# Substitutions in a nanobody against the HicA toxin

A loop proline was the landmark of this site on HicA, the toxin of a bacterial toxin-antitoxin pair. Its nonpolar ring lay against a cluster of aromatic and aliphatic side chains from the binder, a nanobody. All the complexes described here were modeled, and the binding outcomes are predictions drawn from them, not measurements.

Target sequence: MSVQKRKRELLRLAQAICPAATIEHSGHHLQITIRGPNGSRKVFCASTAGDHRDTKNIKRDILGAARATGLIAVNNNDRT

Starting nanobody: QVQLVETGGGLVQAGGSLRLSCAASGRSIRNYNMAWFRQAPGTEREFVALIAAGGGTNYADSVKGRFVISRDNDKNMAYLQMNSLKSEDTAIYYCGALDVALLSDDYDGDPEWYWGQGTQVTVSS

Residues are numbered sequentially along each chain, not by an antibody scheme. Around the target's Pro19 sat the binder's framework Phe37 and Phe47, Leu50 of CDR2 and Trp113 of CDR3. CDR3 also reached across the target's helices, while CDR1 met a loop at the target's Leu71. Each variant was made from the baseline, the best design up to that point.

## L103F and D105N

In CDR3, Leu103 lay against the target's Ile17, Leu63 and Ile72, and Asp105 formed a salt bridge with its Arg67. Predicted affinity fell sharply when both were replaced. The variant could not be placed reliably, so crowding by the ring and loss of the charge remained only possible causes.

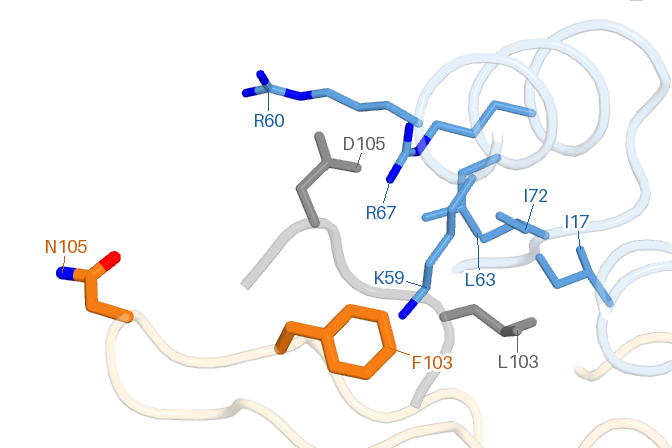
L103F and D105N laid onto the baseline pose near target Ile17, Lys59, Arg60, Leu63, Arg67 and Ile72, with old side chains gray, new ones orange and target residues blue. In every panel, a dashed line is a polar contact in that particular model; the text goes by what most predictions agree on, which may be fewer bonds.

## W113V

The binder's Trp113 covered the target's Pro19 and hydrogen-bonded to its Ala16 backbone. The valine variant was predicted to bind far worse and had no dependable pose. Valine offers neither a broad ring nor a side-chain hydrogen-bond donor, so it probably failed in both roles.

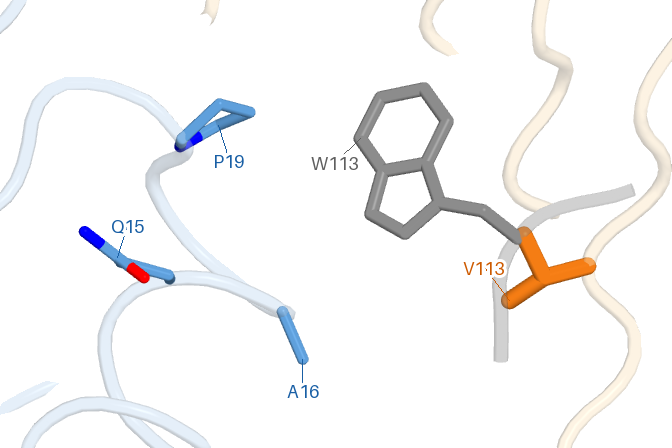
W113V laid onto the baseline pose, with target Gln15, Ala16 and Pro19.

## N33F and L103I

Asn33 in CDR1 hydrogen-bonded to the backbone of the target's Leu71, while the binder's Leu103 occupied its hydrophobic patch. This pair was predicted to be very harmful. No trustworthy complex emerged. Phenylalanine cannot make that bond, and isoleucine branches closer to the backbone than leucine, so either could have been responsible.

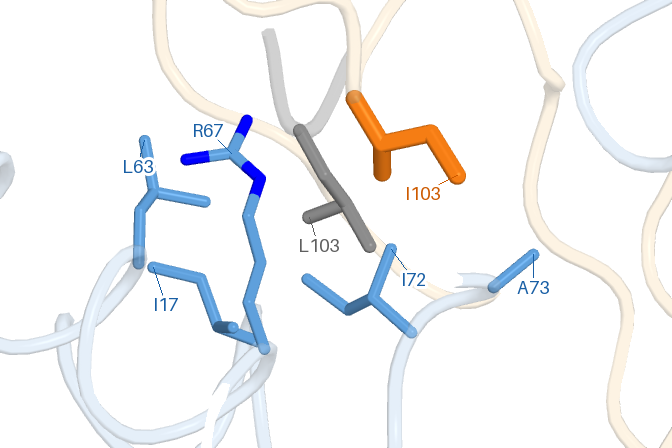
L103I with target Ile17, Leu63, Arg67, Ile72 and Ala73.

## G54S

Gly54 in CDR2 only grazed the target's Ala73. Serine left predicted affinity about level, and the baseline was retained. In a shifted pose, Ser54 brushed the target's Gly70 and the binder's Leu50 met the target's Leu71. The position seemed peripheral.

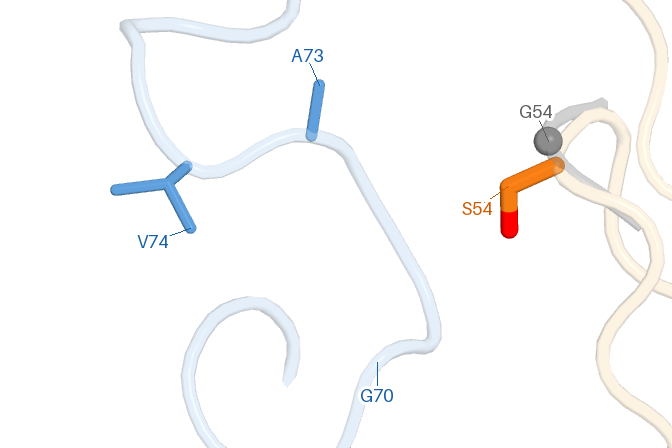
G54S with target Gly70, Ala73 and Val74.

## N31E and G56A

Asn31 in CDR1 had no lasting partner, and Gly56 in CDR2 skimmed the target's Pro37. In the predictions, the variant scored far below the baseline. Its pose was uncertain, and such sparse original contacts did not explain the loss.

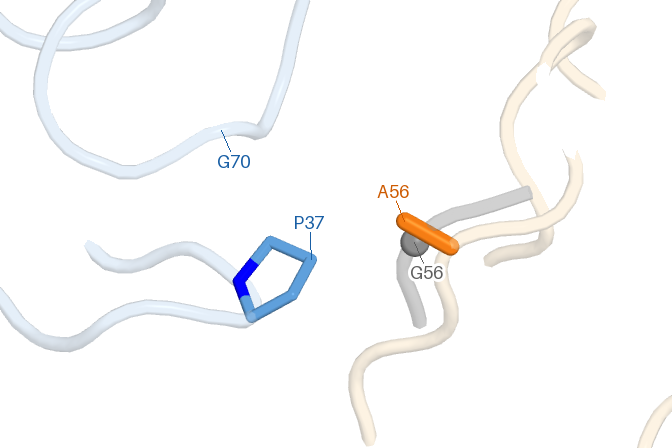
G56A with target Pro37 and Gly70.

## D105Y and P111Y

Within CDR3, Asp105 paired with the target's Arg67 and Pro111 rested on its Ala16. Tyrosines at both positions were predicted to diminish binding. No reliable arrangement was found. Added bulk, lost charge or the removal of proline's restraint on the loop may have contributed.

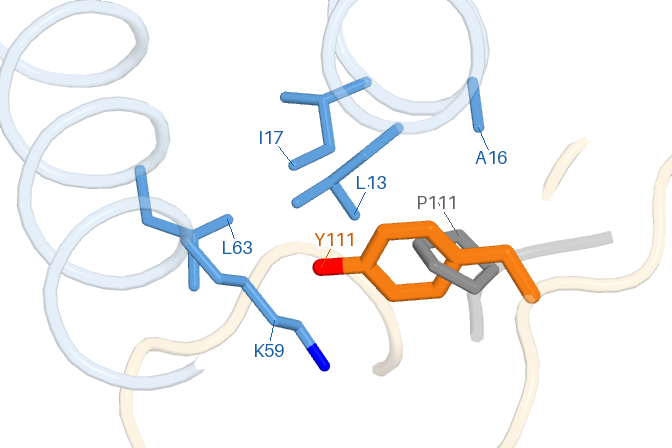
P111Y laid onto the baseline pose, with target Leu13, Ala16, Ile17, Lys59 and Leu63.

## G54V and D108S

The binder's Gly54 lightly touched the target's Ala73, as Asp108 in CDR3 did the target's Lys56 and Lys59. The substitutions were predicted to be harmless but no improvement, and were not kept. Val54 packed against the target's Ala73, a reminder that an added contact need not bring a net gain.

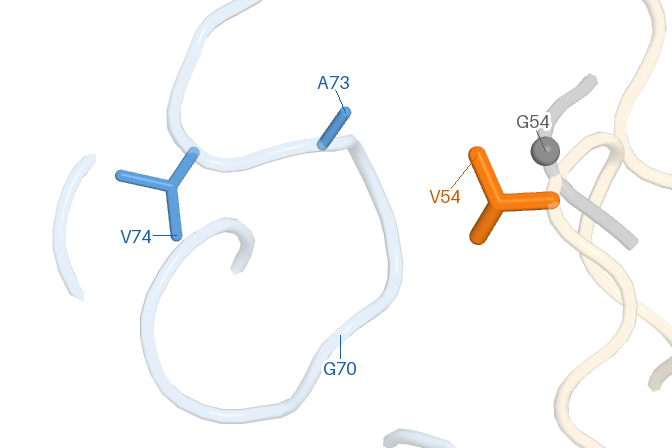
G54V with target Gly70, Ala73 and Val74.

## N33L and G56K

The binder's Asn33 bonded to the target's Leu71 backbone, and Gly56 lay at the edge of the target's Pro37. Predicted affinity fell. Leu33 packed against target Pro37 and Leu71, and Lys56 hydrogen-bonded to target Asn38. The binder shifted toward that Pro37 loop, taking Phe47 and Leu50 off the target's Pro19 and Leu103 off its Leu63. The new contacts apparently did not repay those lost.

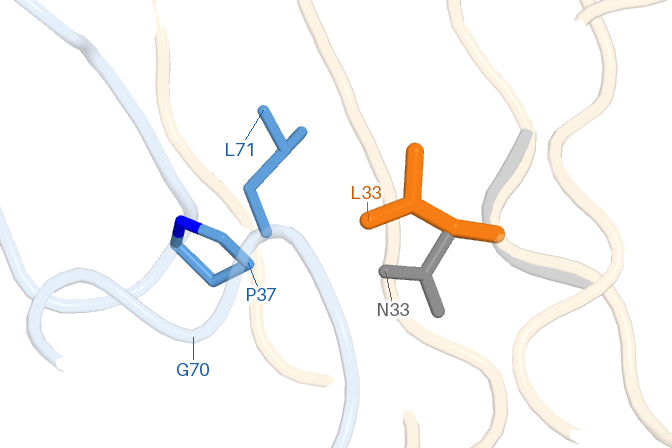
N33L with target Pro37, Gly70 and Leu71, the old binder laid onto the new pose.

## L103S and D105W

These CDR3 substitutions removed the leucine against the target's Ile17, Leu63 and Ile72 and the aspartate paired with its Arg67. The variant was predicted to bind worse, and its placement was unresolved. Small, polar serine would plausibly cover a hydrophobic patch poorly, though its effect was not separated from tryptophan's.

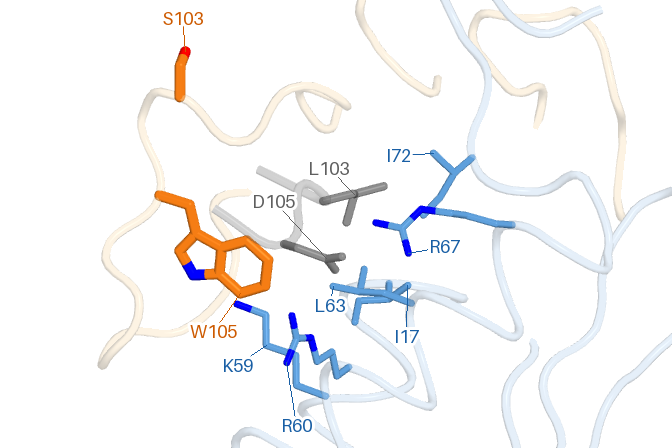
L103S and D105W laid onto the baseline pose, with target Ile17, Lys59, Arg60, Leu63, Arg67 and Ile72.

## A53K and G56L

In CDR2, Ala53 made no persistent contact and Gly56 just reached the target's Pro37. Replacing them was predicted to be harmful. Lys53 merely grazed the target's Asp78, and Leu56 found no steady partner. A change of pose, perhaps the source of the loss, brought the binder's Asn58 onto target Pro37 but lifted Pro111 from target Ala16.

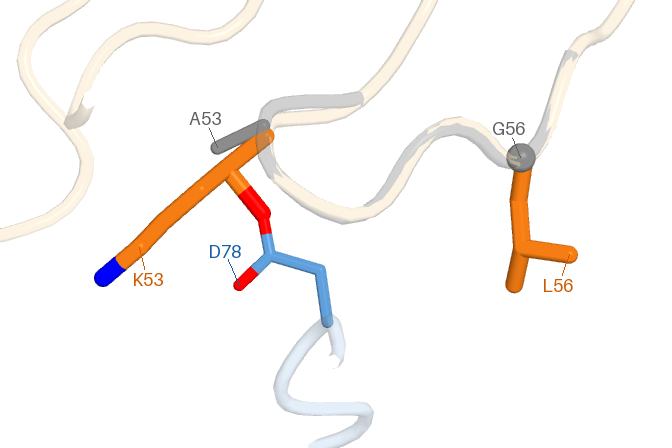
A53K and G56L with target Asp78, the old binder laid onto the new pose.

## Y107D

Tyr107 in CDR3 hydrogen-bonded through its backbone to the target's Lys59. With aspartate, predicted affinity fell. Asp107 held no steady contact despite the nearby positive charge, and the pose moved. Binder Leu50 and Asn58 gained packing, but Phe47 left target Pro19 and Leu103 left target Leu63. The side chain may have influenced how the loop presented its backbone.

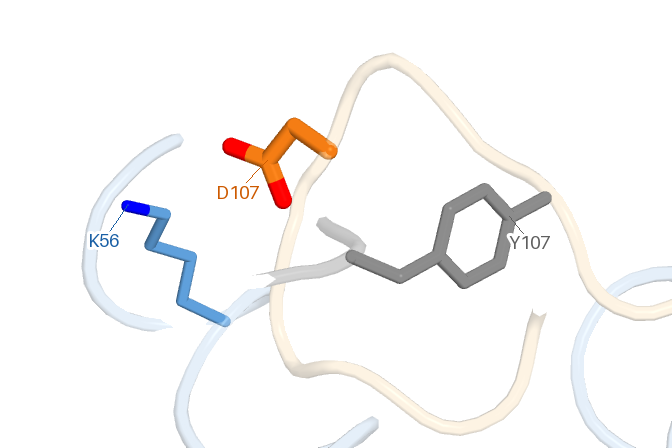
Y107D with target Lys56, the old binder laid onto the new pose.

## R30S and N58T

Arg30 in CDR1 had no stable contact, while Asn58 in CDR2 brushed the target's Ala20, Arg35 and Gly36. Predicted affinity rose, and both substitutions entered the baseline. Ser30 remained unengaged, Thr58 packed against target Gly36, and the binder's Leu50 reached target Leu71. Threonine's methyl group may have suited the exposed glycine backbone, but neither substitution was tested alone.

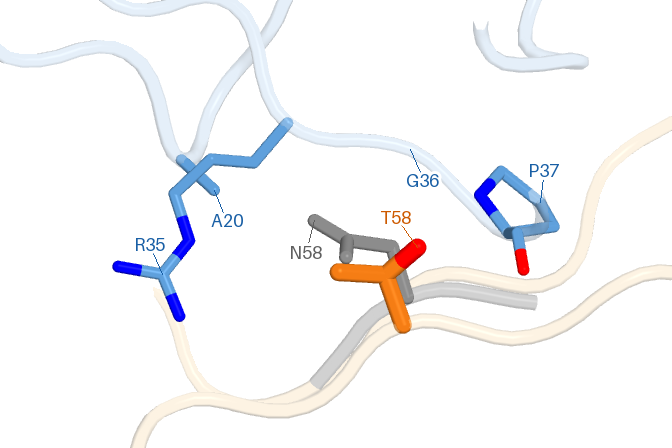
N58T with target Ala20, Arg35, Gly36 and Pro37.

## L103Y

The binder's Leu103 still contacted the target's Ile17, Leu63 and Ile72. Tyrosine was predicted to diminish binding. It kept those partners, and the neighboring Ser104 gained a backbone hydrogen bond to target Arg67, but Tyr107 and Gly109 lost theirs to target Lys59. Accommodating the larger ring probably displaced that stretch of CDR3.

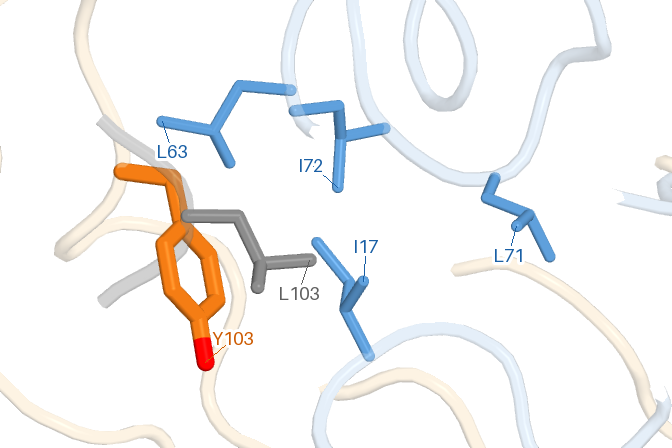
L103Y with target Ile17, Leu63, Leu71 and Ile72.

## A52V

Ala52 in CDR2 scarcely reached the target's Pro37, Gly70 and Leu71. Valine was predicted to boost binding and was carried forward. It packed against target Pro37 and Leu71, although the binder's Leu50 gave up the latter. Its extra methyl groups likely filled a small nonpolar gap between the target's loops.

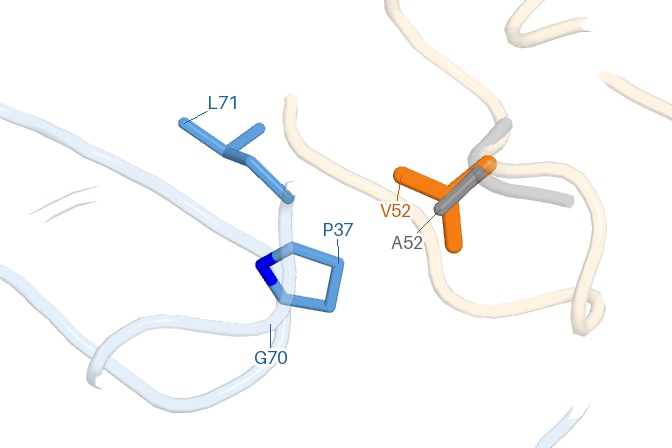
A52V with target Pro37, Gly70 and Leu71.

## T57N and L103V

Thr57 in CDR2 grazed the target's Pro37, and in this baseline Leu103 lay on the target's Ile17 and Ile72. The variant was predicted to bind worse. Asn57 stayed marginal, while Val103 retained only Ile17, suggesting insufficient reach. As the pose shifted, the binder's Tyr107 engaged target Leu13, Ile17 and Lys59, but Gly109 lost its bond to that lysine and Trp113 its packing on target Ala16.

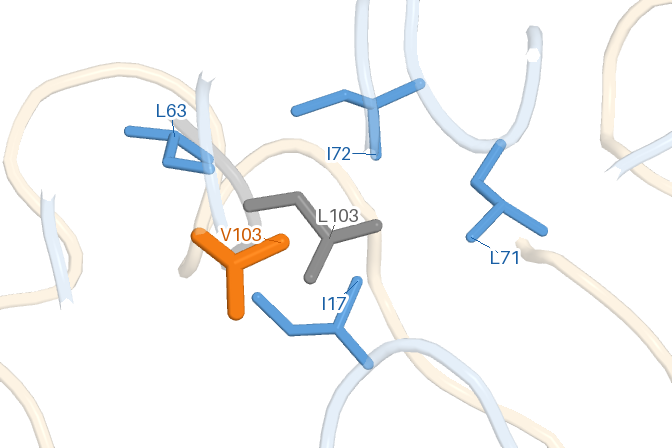
L103V with target Ile17, Leu63, Leu71 and Ile72.

## Y107Q and D110V

By now Tyr107 in CDR3 only brushed the target's Lys59, and nearby Asp110 had no regular partner. The pair was predicted to be helpful and joined the baseline. Gln107 made a backbone hydrogen bond to target Lys59, and Val110 settled against target Arg12 and Leu13. Together these gains on the helices apparently outweighed the loss of the salt bridge from binder Asp105 to target Arg67.

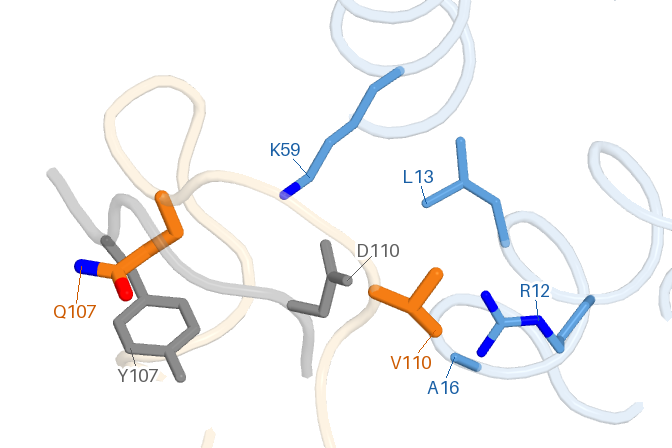
Y107Q and D110V with target Arg12, Leu13, Ala16 and Lys59.

## V100W and P111T

In CDR3, Val100 skimmed the target's Ile72, and Pro111 sat on its Ala16 and Ile17. Predicted affinity fell steeply. Trp100 only grazed target Ala73, and Thr111 kept Ala16 alone. Although binder Thr58 regained packing on target Gly36, Gln107 and Gly109 lost their bonds to target Lys59, and Val110 left target Leu13. Proline may have braced this loop, though the bulky tryptophan could also have disturbed it.

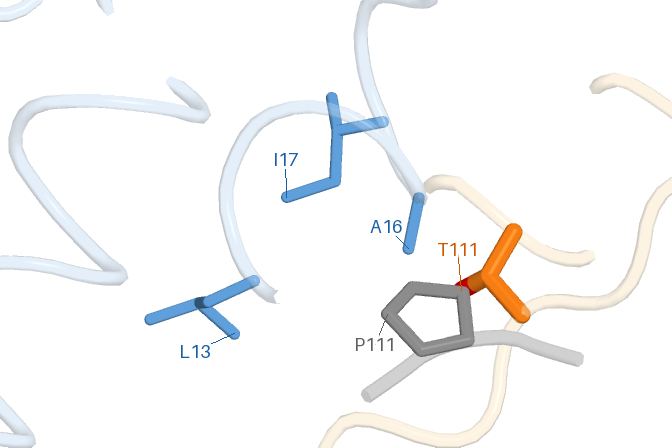
P111T with target Leu13, Ala16 and Ile17.

## V52L

The binder's Val52 nestled against the target's Pro37 and Leu71. Leucine scored below the baseline in predicted binding. It kept both partners, and binder Asp105 paired with target Arg67 again, but binder Asn33 lost its bond to the Leu71 backbone. The gap seemed sized for valine, with alanine too short and leucine too long.

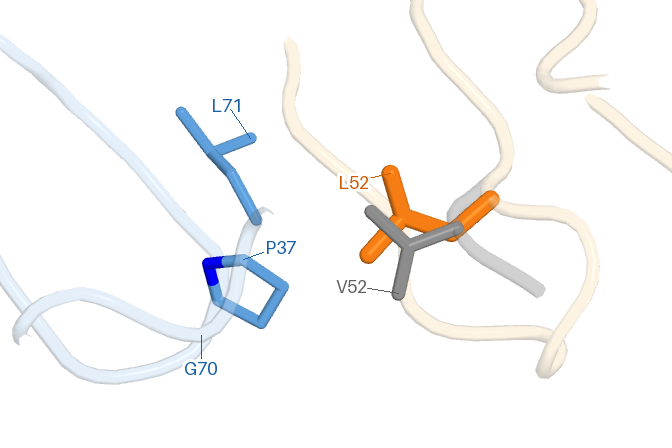
V52L with target Pro37, Gly70 and Leu71.

## W113L

Trp113 in CDR3 packed against the target's Ala16 and Pro19 and bonded to the Ala16 backbone. Leucine was predicted to be severely harmful. It made only glancing contact with target Gln15 and Ala16, and new contacts from the binder's Ala35, Thr58 and Leu98 did not compensate. As with valine, hydrophobicity alone seemed a poor substitute for the indole's breadth and NH group.

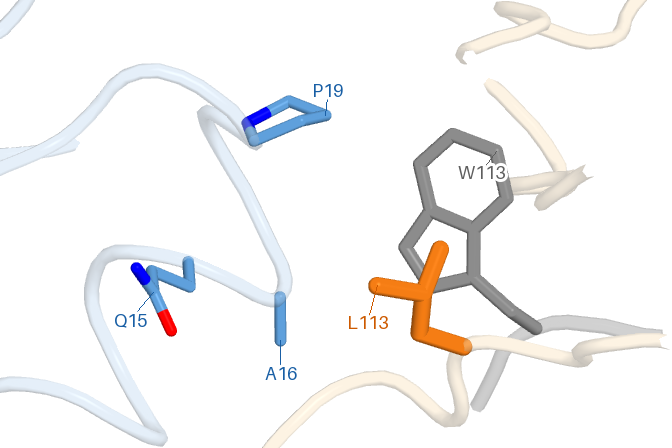
W113L with target Gln15, Ala16 and Pro19.

## The final design and what HicA asks of a binder

The best design combined R30S, A52V, N58T, Y107Q and D110V. It was predicted to bind far better than the starting nanobody, and its interface was modeled with confidence.

Final sequence: QVQLVETGGGLVQAGGSLRLSCAASGRSISNYNMAWFRQAPGTEREFVALIVAGGGTTYADSVKGRFVISRDNDKNMAYLQMNSLKSEDTAIYYCGALDVALLSDDQDGVPEWYWGQGTQVTVSS

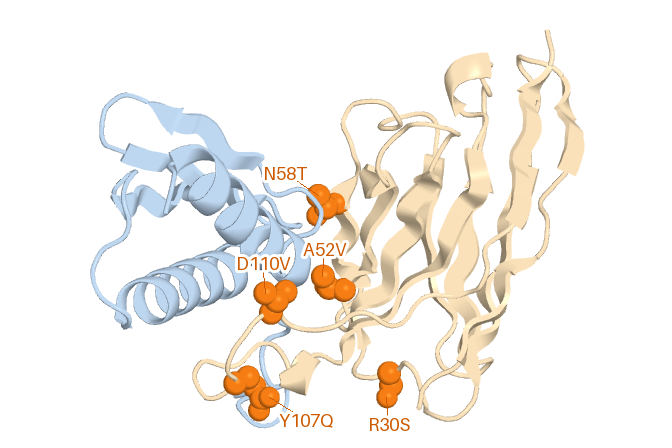
The whole final complex, with the target pale blue, the binder pale orange and side chains that differ from the start as orange spheres.

The predictions favored a nonpolar enclosure for the target's Pro19. The binder's Phe37, Phe47 and Leu50 contributed but were never varied, while Trp113, which also bonded to the target's Ala16 backbone, tolerated neither aliphatic replacement. Toward the target's Pro37 and Leu71, the preferred arrangement was a compact valine at binder position 52 and a hydrogen-bonding asparagine at 33. Thr58 was favored together with Ser30, though its packing did not persist in the final model.

Along CDR3, the models favored leucine at 103 against the target's Ile17 and Ile72, proline at 111 against its Ala16 and Ile17, and Gln107 combined with a nonpolar Val110 against its Arg12 and Leu13. The target's Lys59 was met by the binder's backbone at 107 and 109, whereas the salt bridge to its Arg67 appeared dispensable.

The predictions argued against aspartate at binder position 107 and oversized side chains at 52 or 103. Replacing Asn33, Gly56 or Pro111 also looked risky, although each was changed only alongside another residue. Position 54 accepted serine or valine without evident benefit. In general, new packing was favored when it left the Pro19 enclosure and the backbone hydrogen bonds intact.